# Fitting a nanobody to a phage tail assembly chaperone

A tyrosine on one helix of the target, a tail assembly chaperone from Caudoviricetes, meets each of the starting nanobody's binding loops, CDR1, CDR2 and CDR3. The surrounding site mixes further aromatic rings with aliphatic, polar and charged side chains.

Target sequence: MTRPTATYIVREGAFDVDVVDTRTDVIVKSYKRLGNAINKARELNRATASLEAEGLPVNPPKVRTLSEIAGEIDRTWKKPYFGAVPYIEAMRALESVDDKYGWDSGDSVVRYFLVNAGTWRGEDAKRIKAELKAMVK

Starting nanobody: EVQLVESGGGVVQPGGSLRLSCAASGSSFSEYVLYWYRQAAGIERELIATIAGSGLTNYVDSVKGRFTISRDNSENTMYLQMNSLRAEDTGLYYCAASNIRDLDGNKYWGQGTLVTVSS

Modelled complex:
Amino acid sequence: MTRPTATYIVREGAFDVDVVDTRTDVIVKSYKRLGNAINKARELNRATASLEAEGLPVNPPKVRTLSEIAGEIDRTWKKPYFGAVPYIEAMRALESVDDKYGWDSGDSVVRYFLVNAGTWRGEDAKRIKAELKAMVK
Amino acid sequence: EVQLVESGGGVVQPGGSLRLSCAASGSSFSEYVLYWYRQAAGIERELIATIAGSGLTNYVDSVKGRFTISRDNSENTMYLQMNSLRAEDTGLYYCAASNIRDLDGNKYWGQGTLVTVSS
């Protein structure tokens, strides 16, 4: 049984040097200098090896933005409880829990939504609430 | 944990004003979303106004423009300023609080303060 090859490689383009995920052929990051690309590829390969050694997933699922999740809430919760409405509106303006909405973090906005979403039930509600709960710190 | 005590209820004529207070004891007041509910006789409690830790508010349509919810985190107190009162505003007014770290949204409740609007 052969040992696994490096998951991330450096690929030189005409104007940039790309770090590429060999499993997907997606460019993860591009650099002007070759050395920076090499250092990034080594960092990613080291992190992947650590996850493999711990038996953890090496390809985490893509995380949706808060704006994308809010759009699905709009489609699936037709008459939202009015106590939750301002937080759905706030999430439409946010990408991640680290973003700011006025004085609130995205993390706080998601928490405000969740504490006000108790009347929202059903399969969509369960799935979306679980997704949001996984995003808060 | 938080304990909530309402005050400021009373009897007032239509068109009058009242200011309700909700004093909170316990730690981490700023982590709570706060609520005013009211309950008319024979009806379930209804949420009428809510305010987040940062001051973001919402109101049920029937009180918009007449009621103002506010909070003073330094005094651990929430307020409801009620103007242009109507007979339909009569009921028992409760404050409630949910800690944003309790993602199931469990609420702590006050005992209620009675507001009667009659001529």

Numbering is sequential along each chain, with no antibody scheme applied, which makes that tyrosine the target's Tyr112. The structures and every gain or loss in binding are computational predictions, untested by experiment. Each candidate makes one edit to the reference, the best nanobody so far, and the edit is carried forward only if the candidate becomes the new reference.

## Y35L

Predicted affinity falls with Y35L, in CDR1. The binder's Tyr35 lies against the target's Asn116 and forms a hydrogen bond with it. Leucine's side chain cannot make such a bond, but its placement in the model is uncertain, so this explanation is tentative.

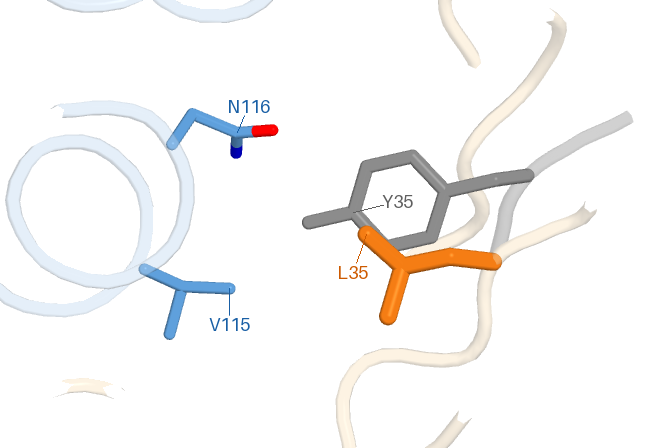
Y35L beside the target's Val115 and Asn116, with the old side chain in gray, the new one in orange and target residues in blue. Each close-up shows one of several predicted models, with close polar atoms joined by dashes; some don't hold up in repeat predictions, and the text doesn't count them.

## L103F

With L103F, in CDR3, computed binding goes up sharply, and the candidate becomes the reference. Like the leucine, Phe103 rests against the target's Arg111, Leu114 and Lys133. Arginine and lysine have long hydrocarbon stems beneath their charges, and a broad ring probably covers this surface more fully.

Elsewhere, the binder's Ser54 gains a backbone hydrogen bond to target Asp104, and binder Leu56 reaches target Tyr112. The gain comes despite the loss of a backbone hydrogen bond from binder Ile100 to target Arg111 and a salt bridge from the binder's own Asp104 to target Lys133.

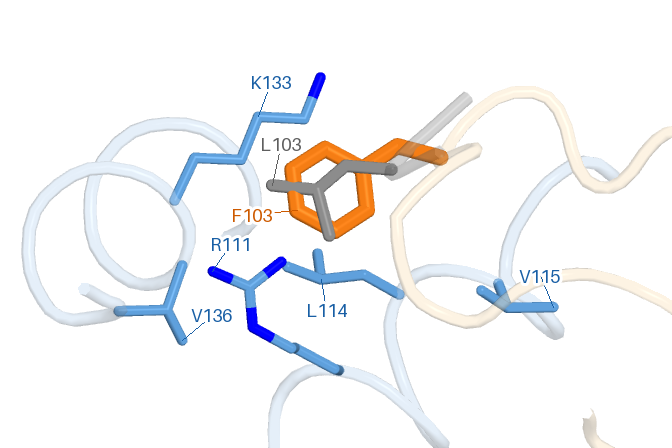
L103F among the target's Arg111, Leu114, Val115, Lys133 and Val136.

## S54A

Predicted affinity rises with S54A, in CDR2, and the edit is kept. Alanine gives up serine's side-chain hydrogen bond to the target's Asp104 but retains the backbone bond to it and the contact with target Trp103. A hydroxyl must shed water to enter an interface, and here its bond may not repay that cost.

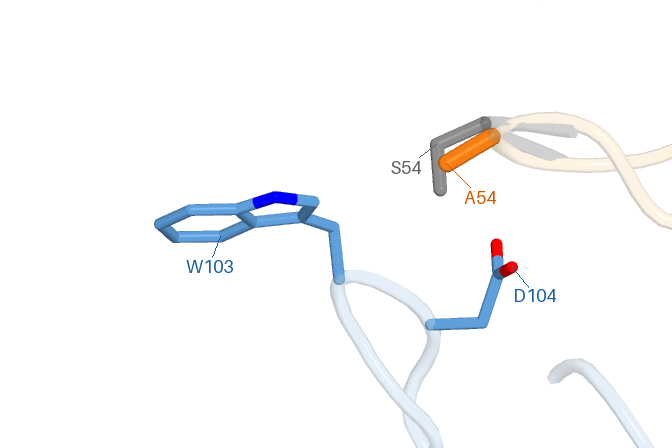
S54A next to the target's Trp103 and Asp104.

## D102V

The CDR3 edit D102V gives lower predicted affinity. Aspartate and valine alike only graze the target's Val115. The binder's Val33 and Ser98 gain contact with Val115, and its Ile100 recovers the backbone bond to target Arg111, so the contacts do not explain the decline.

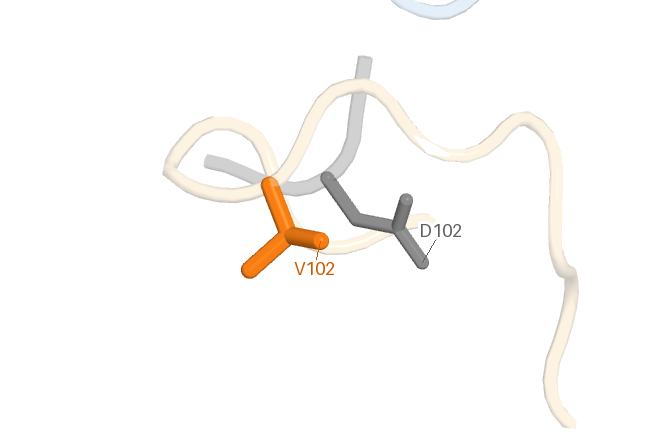
D102V, with no target residue near enough to be drawn.

## N58A

Computed binding goes up with N58A, in CDR2, and this candidate takes over as the reference. Asparagine donates a hydrogen bond to the backbone of the target's Phe82 and leans on both Phe82 and Pro86. Alanine loses the bond and keeps the packing, which suggests that these nonpolar rings are better matched by a methyl group than by an amide.

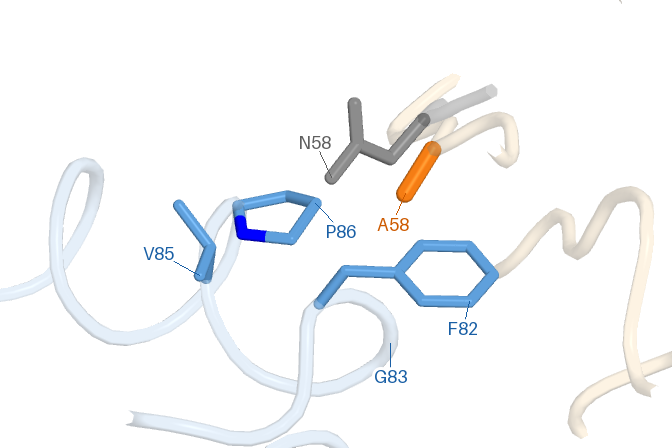
N58A with the target's Phe82, Gly83, Val85 and Pro86.

## A52G

For A52G, also in CDR2, predicted affinity is lower. The binder's Ala52 nestles against the target's Tyr87 and Tyr112, whereas glycine offers only a backbone hydrogen bond to Tyr87. That bond and a new contact between binder Phe103 and target Val136 apparently cannot make up for the missing methyl group.

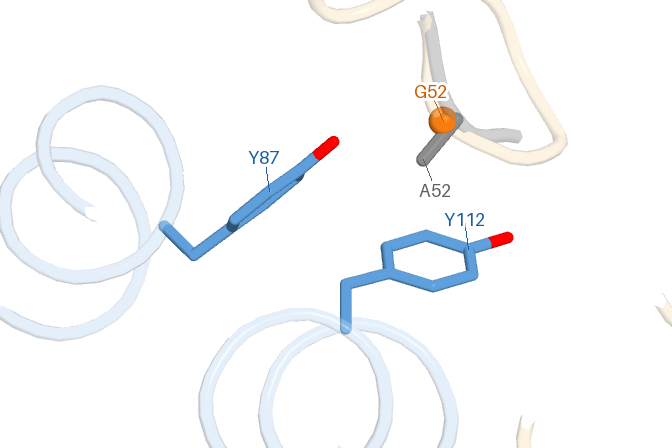
A52G beside the target's Tyr87 and Tyr112.

## T50N

T50N leaves computed binding about the same, so the reference stands. In CDR2, Thr50 just brushes the target's Gly83 and Tyr87, while asparagine forms hydrogen bonds to the Gly83 backbone and to Tyr87. The binder's Val33 and Ala58 also gain contact with target Val115 and Gly83, respectively. The new bonds may merely replace those the polar groups would make with water.

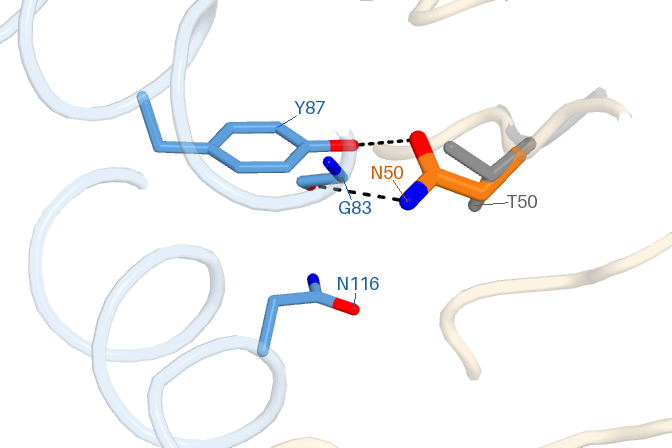
T50N near the target's Gly83, Tyr87 and Asn116.

## R101N

Predicted affinity is essentially unchanged by R101N, in CDR3. The binder's Arg101 holds its positive charge near that of the target's Arg111. Asparagine forms a hydrogen bond with Arg111 instead, and binder Phe103 gains contact with target Val136. Perhaps water already screens the repulsion, leaving little to gain by removing it.

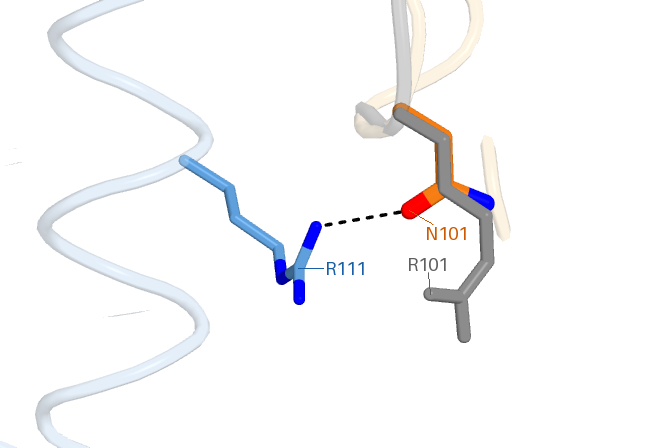
R101N and the target's Arg111.

## G53D

Predicted affinity falls steeply with G53D, in CDR2. The backbone of Gly53 forms a hydrogen bond with the target's Tyr112, a residue that aspartate hardly contacts. Next door, the binder's Ala54 loses both its contact with target Trp103 and its backbone bond to target Asp104. The added side chain probably displaces the loop, and its negative charge may also be repelled by that aspartate.

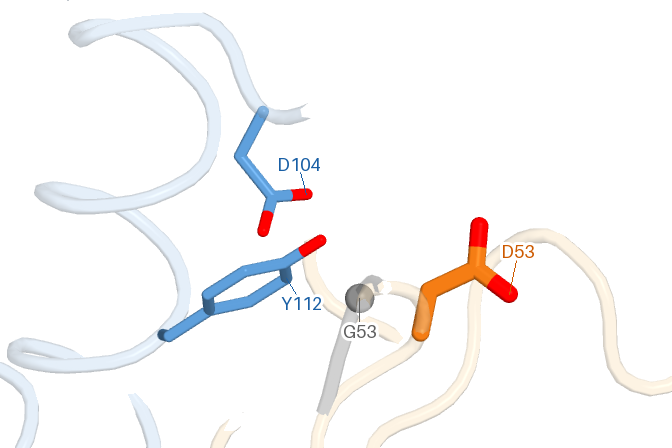
G53D with the target's Asp104 and Tyr112.

## A58G

With A58G, computed binding goes down by a wide margin. Alanine sits against the target's Phe82 and Pro86, which glycine scarcely reaches. Taken with N58A, this implies that trimming the side chain helps only while a methyl group remains to meet the rings. Glycine may also loosen the backbone.

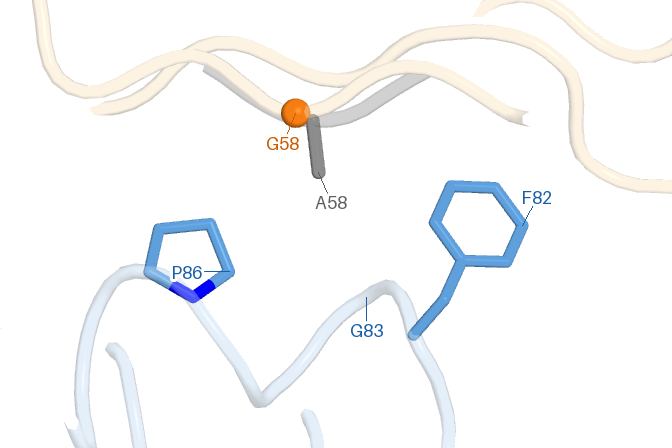
A58G beside the target's Phe82, Gly83 and Pro86.

## Y35M

The Y35M candidate has much lower predicted affinity. Tyrosine's hydrogen bond and packing with the target's Asn116 disappear, and methionine finds no lasting partner. The binder's Val33 and Phe103 gain contact with target Val115 and Val136, respectively, but a flexible nonpolar chain seems a poor substitute for a rigid ring with a polar tip.

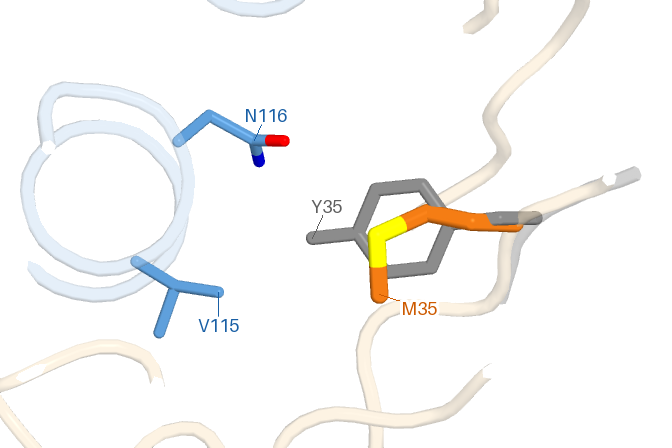
Y35M near the target's Val115 and Asn116.

## I100P

Computed binding holds roughly steady with I100P, in CDR3. Proline lies against the target's Arg111 and Tyr112, as isoleucine does. The binder's Gly53 loses its backbone bond to Tyr112, and its Phe103 trades contact with Arg111 for target Val136. Either nonpolar side chain appears to serve, and the reference keeps isoleucine.

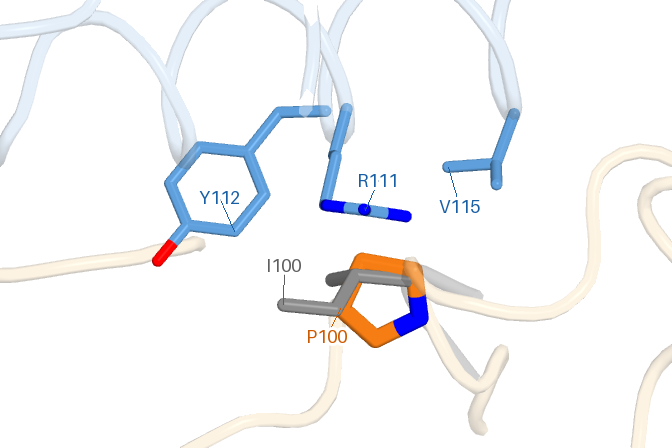
I100P with the target's Arg111, Tyr112 and Val115.

## Y35T

Y35T brings a large fall in predicted affinity. Threonine has a hydroxyl but is probably too short to take over tyrosine's bond to the target's Asn116, and it makes no persistent contact with the target. Binder Phe103 also loses touch with target Arg111. A new contact from binder Val33 to target Val115 does not compensate, nor do backbone bonds from binder Leu56 and Ile100 to target Tyr87 and Arg111.

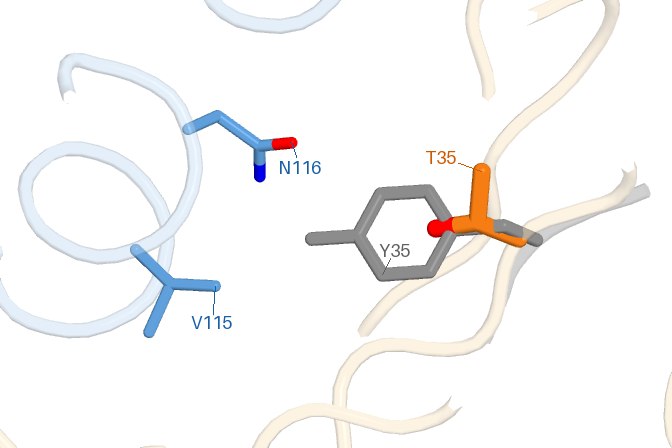
Y35T beside the target's Val115 and Asn116.

## S98V

After S98V, in CDR3, predicted affinity stays about level. Serine only skims the target's Val115, and valine settles against it. The pairing is chemically sensible, but the added nonpolar contact may be too small to matter.

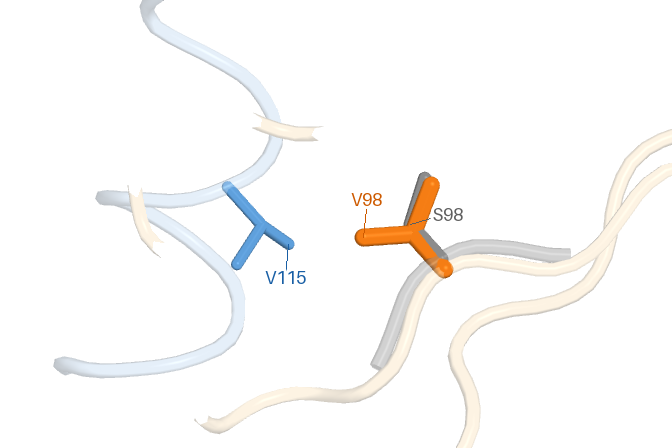
S98V and the target's Val115.

## A54K

Computed binding goes down with A54K. Lysine lies along the target's Trp103 and Asp104, but alanine's backbone hydrogen bond to Asp104 is gone, and no salt bridge appears despite the opposite charges. The close fit of the backbone seems to count for more here than a complementary charge.

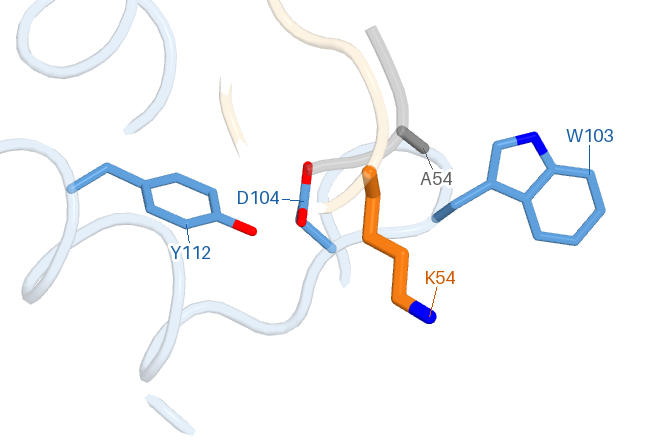
A54K among the target's Trp103, Asp104 and Tyr112.

## F103H

Predicted affinity is lower with F103H. Histidine preserves phenylalanine's contacts with the target's Leu114 and Lys133 but loses the one with Arg111. Its smaller, more polar ring presumably covers this hydrocarbon surface less well.

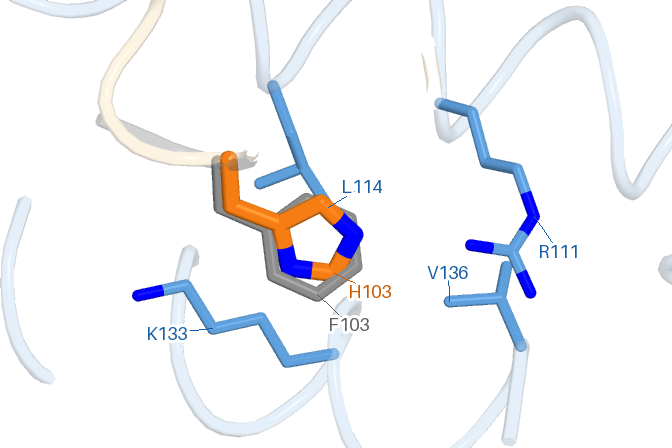
F103H with the target's Arg111, Leu114, Lys133 and Val136.

## R101S

R101S makes no clear difference to computed binding. Serine replaces the close approach of like charges with a hydrogen bond to the target's Arg111, and binder Phe103 gains contact with target Val136. Asparagine behaves the same way, suggesting that the charge at this position matters little.

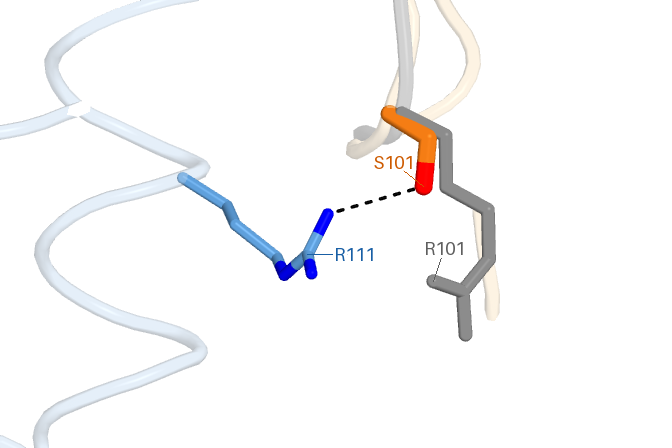
R101S next to the target's Arg111.

## L103F+S54A+N58A

The best design overall carries L103F+S54A+N58A. Its predicted affinity is far higher than that of the starting nanobody, and its interface is modelled with confidence.

Final nanobody: EVQLVESGGGVVQPGGSLRLSCAASGSSFSEYVLYWYRQAAGIERELIATIAGAGLTAYVDSVKGRFTISRDNSENTMYLQMNSLRAEDTGLYYCAASNIRDFDGNKYWGQGTLVTVSS

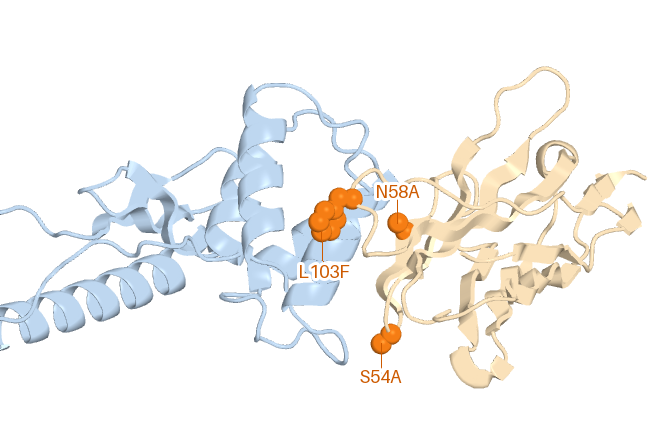
The final complex, with the target in pale blue, the binder in pale orange and the side chains changed by L103F+S54A+N58A as orange spheres.

## What this target wants from a binder

The predictions favor two aromatic anchors on the binder. Tyr35 supplies packing and a hydrogen bond at the target's Asn116, and Phe103 spreads a large nonpolar ring over target Arg111, Leu114 and Lys133.

Where the target supplies the rings, they favor small CDR2 residues: Ala52 against target Tyr87 and Tyr112, Gly53 bonded to Tyr112, Ala54 at target Trp103 and Asp104, and Ala58 on target Phe82 and Pro86. The binder's nonpolar Val33, Leu47, Leu56 and Val60 also meet aromatic target residues, though no candidate tests them.

The edits tried at binder positions 50, 98, 100 and 101 are predicted to be about neutral, even when they add hydrogen bonds. The predictions argue against replacing Tyr35, cutting Ala52 or Ala58 back to glycine, and introducing aspartate at 53, lysine at 54, valine at 102 or histidine at 103.